# Mutating a minibinder against a Schitoviridae PF11753 protein

The target was a PF11753 family protein from Schitoviridae, or possibly a single domain of it.

Target sequence: MNTDYIETKNTEFHSKHYETQGIEPIEYISSNKLDFNRGSIVKYAHRAGDKAGQEVLDIKKIIDYAMLLGFQEGIQINREDIIQLVNYRFDWIEKRK

Starting minibinder, 65 residues: MKQELYDKLKARLPDEEEDDLEFRVKYFTLANEGKGGISEDKKFTDEEILEIAESAHERHKFLAQ

Backbone model:
């Protein structure tokens, strides 16, 4: 069971950042009629870690667009819950060192 | 891709990443053709697209600091 995990990098699971054998994000987004905020989450998740100098920014963009999506849909995002989630995840990664 | 829209975006937002500009052109072109977005009756004008792009650009600048 891998509920909370970070995939270990290896050559078989980490291809170059290009779409030689897959579906481009825009194709997935348009075929599923995703709105701009959902589409942006997909786009930056697809690219995350592959563009030098933009790695942290892309993660921040994913987080921000997820919050925008919640607000857009009227989903009650609780500030204190998000703070607790942030702390939980940082505590988790520190324990793995 | 609609080059005219891309050129407007690039002129308005010269510091924005080009692949982000390309994505916006592709997305809104498809949305206006009824191939994306939830509001299938909505047609985005170039000015609306530019305003959305400017808002995203300001957010991205905030995130980058």
């Amino acid at each position: 069971m891998n509920t909370d995990y970070i995939e270990t990098k290896n050559t078989e699971f980490h291809s170059k950042h290009y779409e030689t054998q897959g579906i481009e994000p825009i194709e997935y987004i348009s075929s599923n009629k995703l709105d701009f905020n959902r589409g942006s989450i997909v786009k930056y998740a697809h690219r995350a870690g592959d563009k030098a100098g933009q790695e942290v920014l892309d993660i921040k963009k994913i987080i921000d667009y997820a919050m925008l999506l919640g607000f857009q849909e009227g989903i009650q995002i609780n500030r204190e819950d998000i703070i607790q989630l942030v702390n939980y995840r940082f505590d988790w990664i520190e324990k793995r060192k | 891709m609609k080059q005219e829209l891309y050129d407007k975006l690039k002129a308005r937002l010269p510091d924005e990443e080009e692949d982000d500009l390309e994505f916006r052109v592709k997305y809104f072109t498809l949305a206006n053709e009824g191939k994306g977005g939830i509001s299938e009756d909505k047609k985005f004008t170039d000015e609306e697209i530019l305003e959305i792009a400017e808002s995203a650009h300001e957010r991205h600048k905030f995130l980058a600091q």

The site lay mostly on helices. On the target, it included hydrophobic and aromatic residues such as I26, I29, F36, Y44 and Y65, the basic residues K43, R47, K60 and K61, and a loop containing K33, L34 and D35. All structures were computer models, and every effect on binding was predicted from them rather than measured.

## 1. D20I

D20I came out ahead of the starting design in the prediction and became the current lead. Binder D20, in helix 2, had formed salt bridges with target K43, R47 and K61 and a hydrogen bond to Y44. Isoleucine only grazed this region, but binder D19 picked up K43, and binder I52 and A56 met target F36. Burying an aspartate may have cost more in lost hydration than its salt bridges repaid.

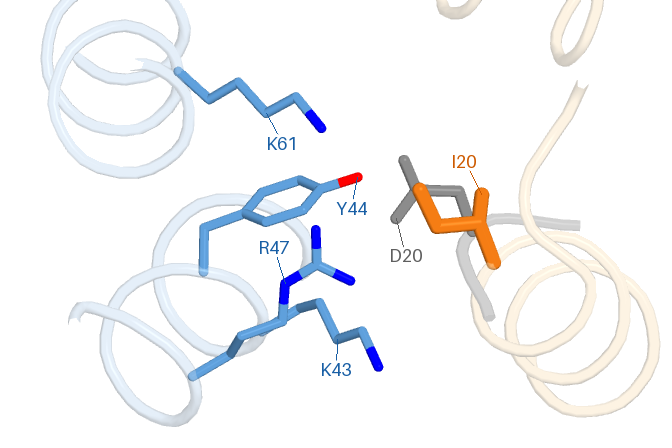
D20I, with the old side chain in gray, the new one in orange and target K43, Y44, R47 and K61 in blue. Each close-up shows one of several predicted models, with close polar atoms joined by dashes; the discussion ignores those that don't recur across predictions.

## 2. I20F/G37P

I20F/G37P was predicted to bind worse than the current lead. Binder F20 made only marginal contacts, while P37, in the binder's loop, rested against target S30. Binder F28 lost target F36, and binder G34 lost its backbone hydrogen bond to target K33. Either the bulky ring or the stiffer loop could have been responsible.

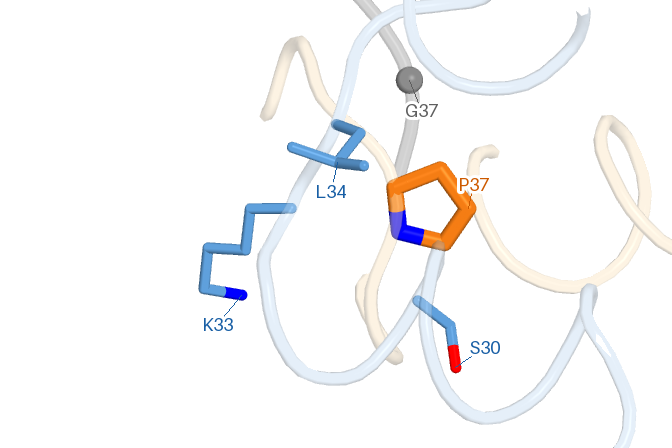
G37P near target S30, K33 and L34, with the old binder overlaid on the new pose.

## 3. I38V/A56L

With I38V/A56L, predicted binding improved, and both mutations were kept. Shortening binder loop residue 38 removed its contact with target D35. In helix 3, binder L56 touched target F36 as alanine had. Leucine may have covered that ring more fully, though the two mutations were not tested separately.

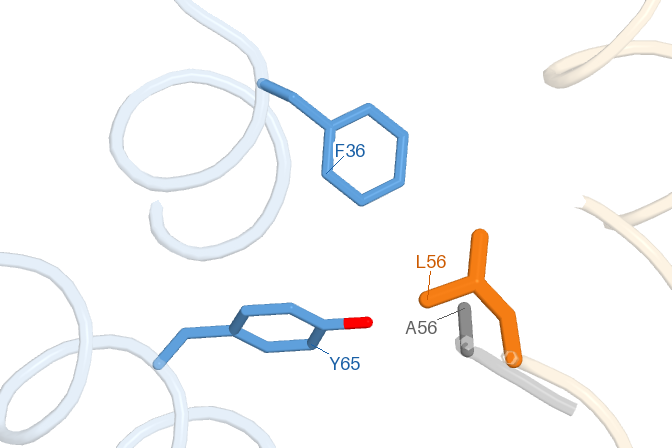
A56L beside target F36 and Y65.

## 4. F23M

F23M fell far behind the current lead in the prediction. Binder F23, in helix 2, had lain against target I26, I29 and K43; methionine kept I26 and K43 but lost I29. A flexible chain probably filled this hydrophobic recess less well than a broad, rigid ring.

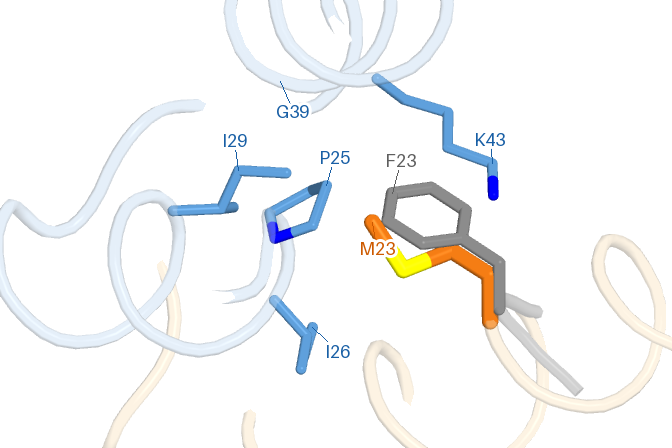
F23M among target P25, I26, I29, G39 and K43.

## 5. I20S/K26R/G34V/R59D

This variant, I20S/K26R/G34V/R59D, was predicted to bind much worse. Binder K26 had touched target I26, the backbone of binder G34 had bonded to target K33, and binder I20 and R59 had made only light contacts. The variant could not be placed reliably on the target, so no new contacts could be read and no single mutation blamed.

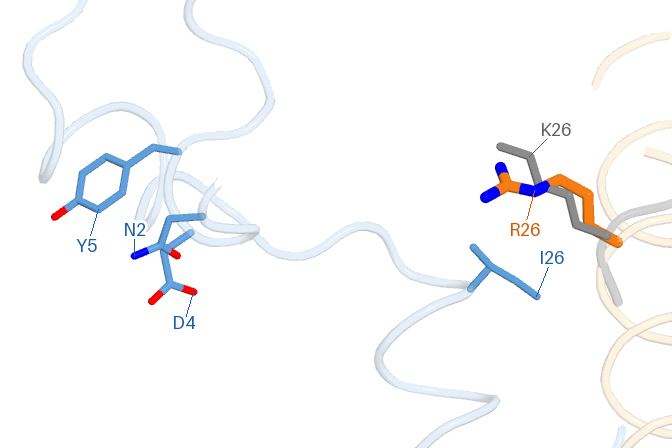
K26R with target N2, D4, Y5 and I26.

## 6. L63H

L63H also came out far behind in the prediction. Binder residue 63, late in helix 3, kept its backbone hydrogen bond to target K60, but traded packing against target K61 and D64 for a hydrogen bond to D64. An exposed polar bond was apparently a poor substitute for leucine's nonpolar contact.

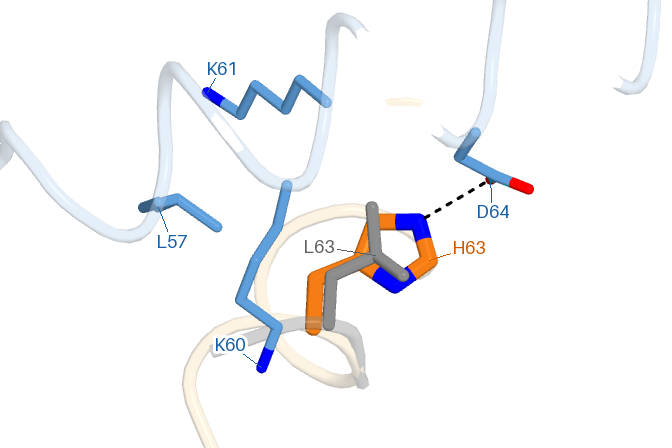
L63H near target L57, K60, K61 and D64.

## 7. K35S

K35S was predicted to bind better and became the current lead. Binder K35 had only brushed target S30 and K33, and serine made no lasting contact. Nearby, binder G34 lost its bond to target K33, while binder S39 formed a backbone hydrogen bond with target L34 and, along with binder Y27, packed against target D35. The benefit seemed indirect, perhaps from a resettled loop or less repulsion from target K33.

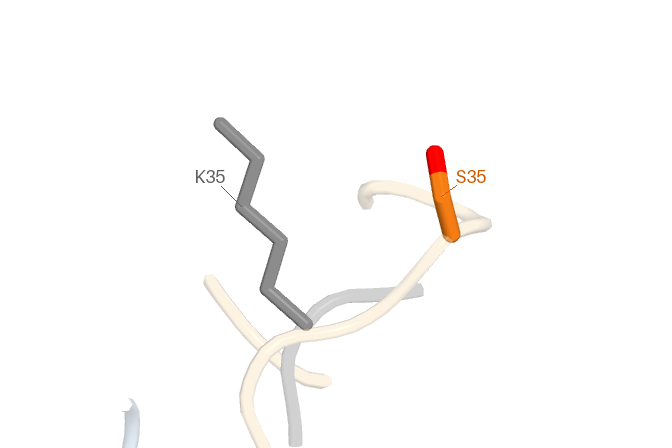
K35S, with the old binder overlaid on the new pose and no target residue near enough to draw.

## 8. F23Q/S39E

For F23Q/S39E, predicted binding was much worse, and no trustworthy pose emerged. The mutations removed the binder's ring from target I26, I29 and K43 and put a negative charge at the loop position next to target D35. Both could plausibly have hurt.

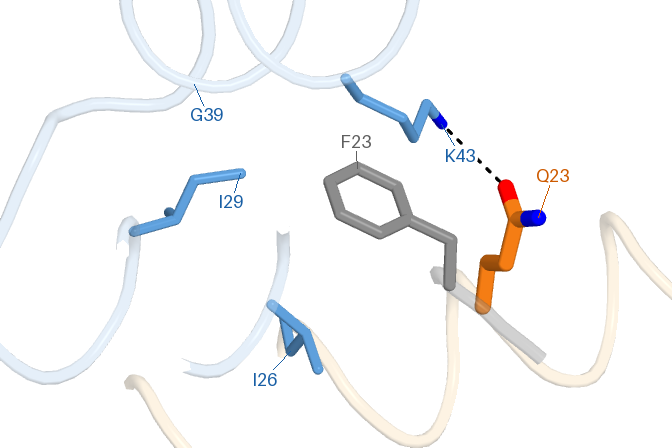
F23Q with target I26, I29, G39 and K43.

## 9. R24W/K26E/L30A/H60Y

R24W/K26E/L30A/H60Y came out ahead in the prediction, and all four mutations were carried forward. In binder helix 2, W24 packed on target F36, which arginine had only skimmed; E26 kept target I26 and added F13; and A30 gave up leucine's contact with I26. In helix 3, binder Y60 retained histidine's contacts with target K61 and Y65 and added a hydrogen bond to Y44. Binder K2, Q3 and Y6, in helix 1, also reached target F13.

Wider aromatic contact and a charge better matched to the basic site may both have helped, but no mutation could be credited alone.

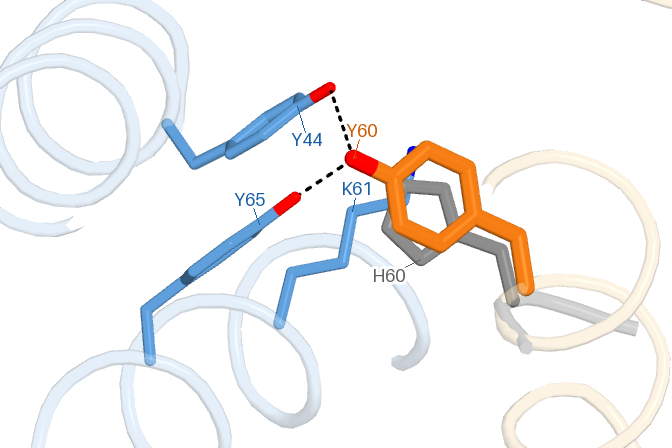
H60Y with target Y44, K61 and Y65, the old binder overlaid on the new pose.

## 10. A64F

A64F was predicted to bind far worse than the current lead. At the end of binder helix 3, alanine had touched target L57. Phenylalanine reached target K60 as well, but the binder shifted and helix 1 lost its contacts with target F13. The ring was probably too large for the original pose.

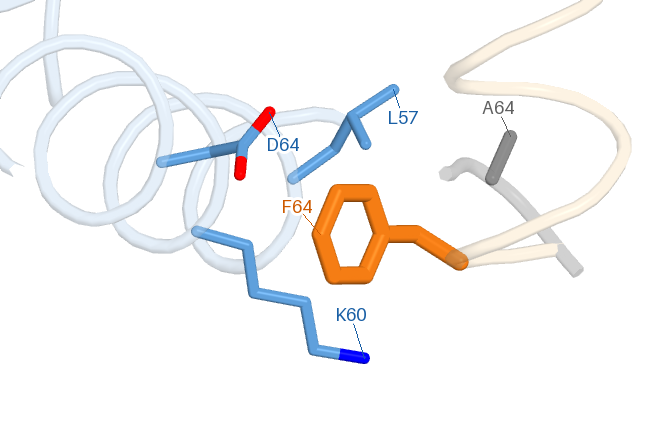
A64F beside target L57, K60 and D64.

## 11. D19V/F23Q

The prediction put D19V/F23Q far behind. Binder D19 had formed salt bridges with target K16, K43 and R47, whereas valine barely reached R47. Binder Q23 kept target K43 but lost I29 and S40. The pose moved, and helix 1 left target F13. Lost charge pairing and lost aromatic packing may each have contributed.

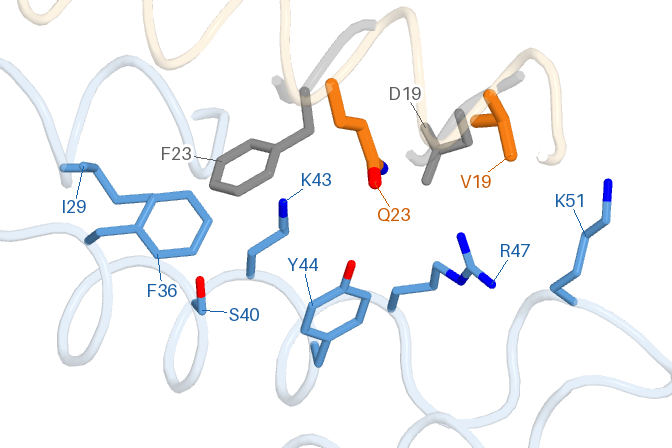
F23Q and D19V with target I29, F36, S40, K43, Y44, R47 and K51.

## 12. D19S/L63F

D19S/L63F was likewise predicted to bind much worse. Binder S19 offered a hydrogen bond to target R47 in place of the salt bridges. Binder F63 spread beyond target K61 onto L57, K60 and D64, while helix 1 lost target F13. The wider packing may have failed to offset the missing charge, or may itself have been unfavorable.

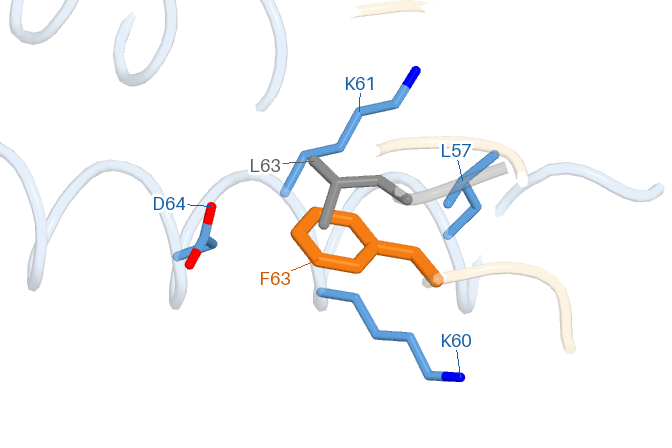
L63F among target L57, K60, K61 and D64.

## 13. K2V/D19Q

K2V/D19Q trailed by a wide margin in the prediction, with no dependable pose. Binder K2 had lain against target F13, and binder D19 had paired with target K16, K43 and R47. Glutamine cannot form salt bridges, a likely cause, although K2V could not be excluded.

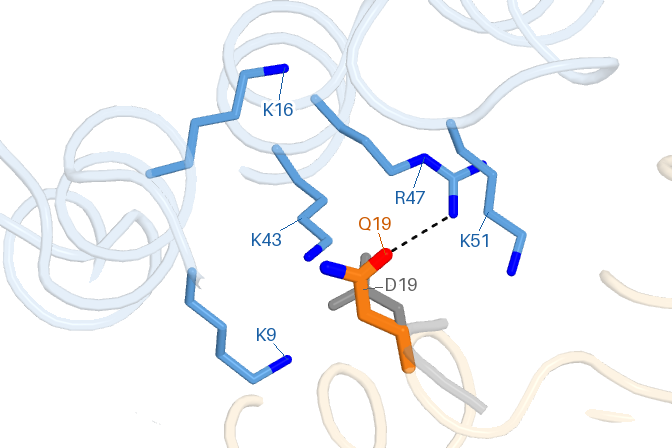
D19Q with target K9, K16, K43, R47 and K51.

## 14. L56F

L56F made predicted binding far worse. Binder F56 kept leucine's contact with target F36 and added Y65, but binder K2 and Y6 lost target F13, and binder Q65 lost its backbone bond to target K60. The larger ring may have crowded the interface, though the contacts did not clearly explain so large a drop.

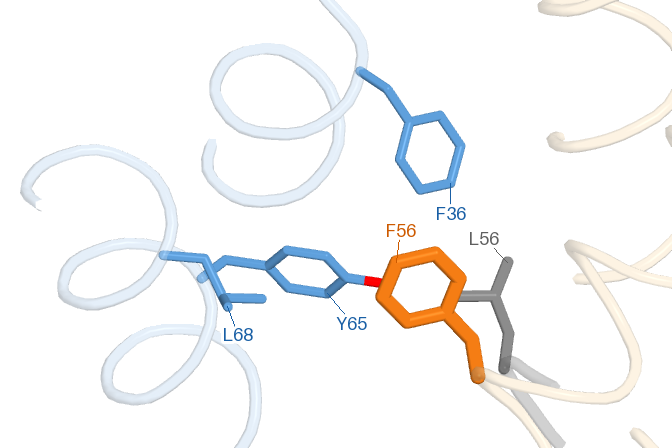
L56F near target F36, Y65 and L68.

## 15. Q65R

Q65R came out about level in the prediction and was not kept. The binder's last residue lost its backbone hydrogen bond to target K60, and binder K2, Q3 and V25 lost target F13. These peripheral contacts seemed dispensable, so losing F13 contacts probably did not by itself explain the earlier large drops.

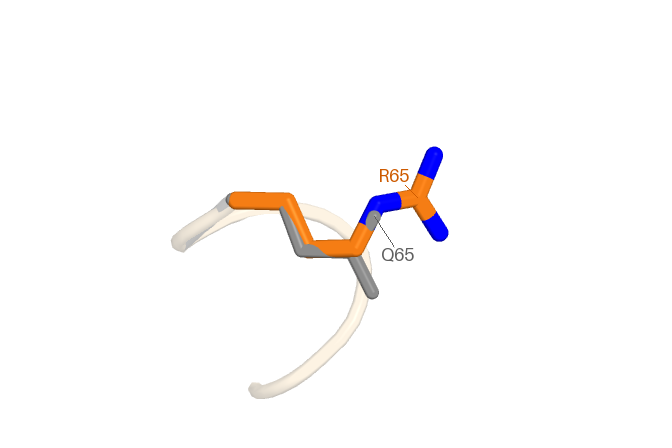
Q65R, with no target residue close enough to be shown.

## 16. E17N/D19S

E17N/D19S was predicted to bind much worse. Binder E17, in the loop before helix 2, had shared target R47 with binder D19. Their neutral replacements both hydrogen-bonded to R47, and N17 touched target Q54, but their salt bridges were gone. The pose shifted and helix 1 lost target F13. Neutral polar groups apparently could not stand in for acids against this basic patch.

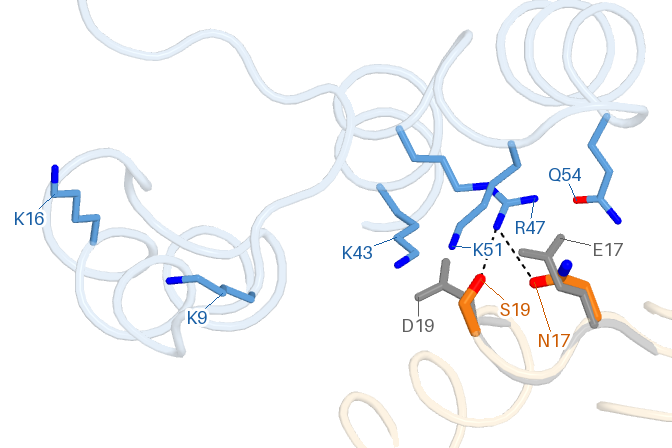
D19S and E17N with target K9, K16, K43, R47, K51 and Q54.

## What the predictions favor at this site

The best design was variant 9, carrying D20I/R24W/K26E/L30A/K35S/I38V/A56L/H60Y. It was predicted to bind far better than the start, and its interface was modelled with confidence.

Final sequence: MKQELYDKLKARLPDEEEDILEFWVEYFTAANEGSGGVSEDKKFTDEEILEIAESLHERYKFLAQ

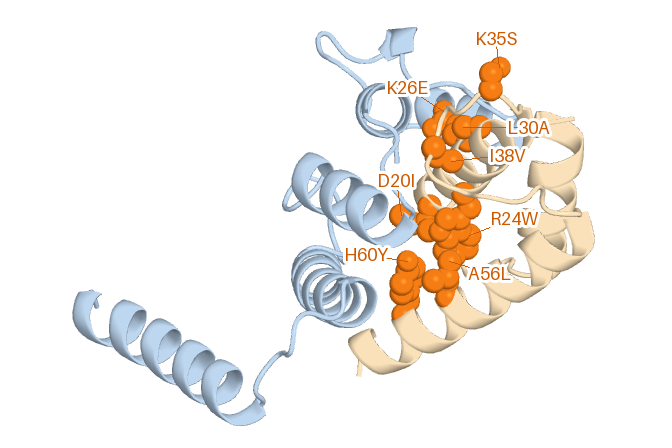
The final complex, with the target in pale blue, the binder in pale orange and side chains changed from the start as orange spheres.

The predictions favored a hydrophobic center. Binder F23 sat against target I29, S40 and K43, and even methionine was a poor replacement. Binder W24, Y27, F28 and L56 surrounded target F36, while binder Y60 hydrogen-bonded to target Y44 and Y65.

Beside this center, the models favored an acid at binder position 19, facing target K16, K43 and R47, with binder E17 also pairing with R47. Every variant lacking D19 fell far behind in the prediction, though each carried a second mutation. At binder position 20, isoleucine was preferred to aspartate. In the binder's loop, serine was preferred to lysine at 35, and S39 held a backbone bond to target L34.

Along binder helix 3, the predictions favored modest nonpolar side chains: leucine at 56 and 63, and alanine at 64. They argued against phenylalanine at 56 or 64, histidine at 63, removing the ring at 23 and neutralizing 19. Extra contacts alone did not ensure better predicted binding.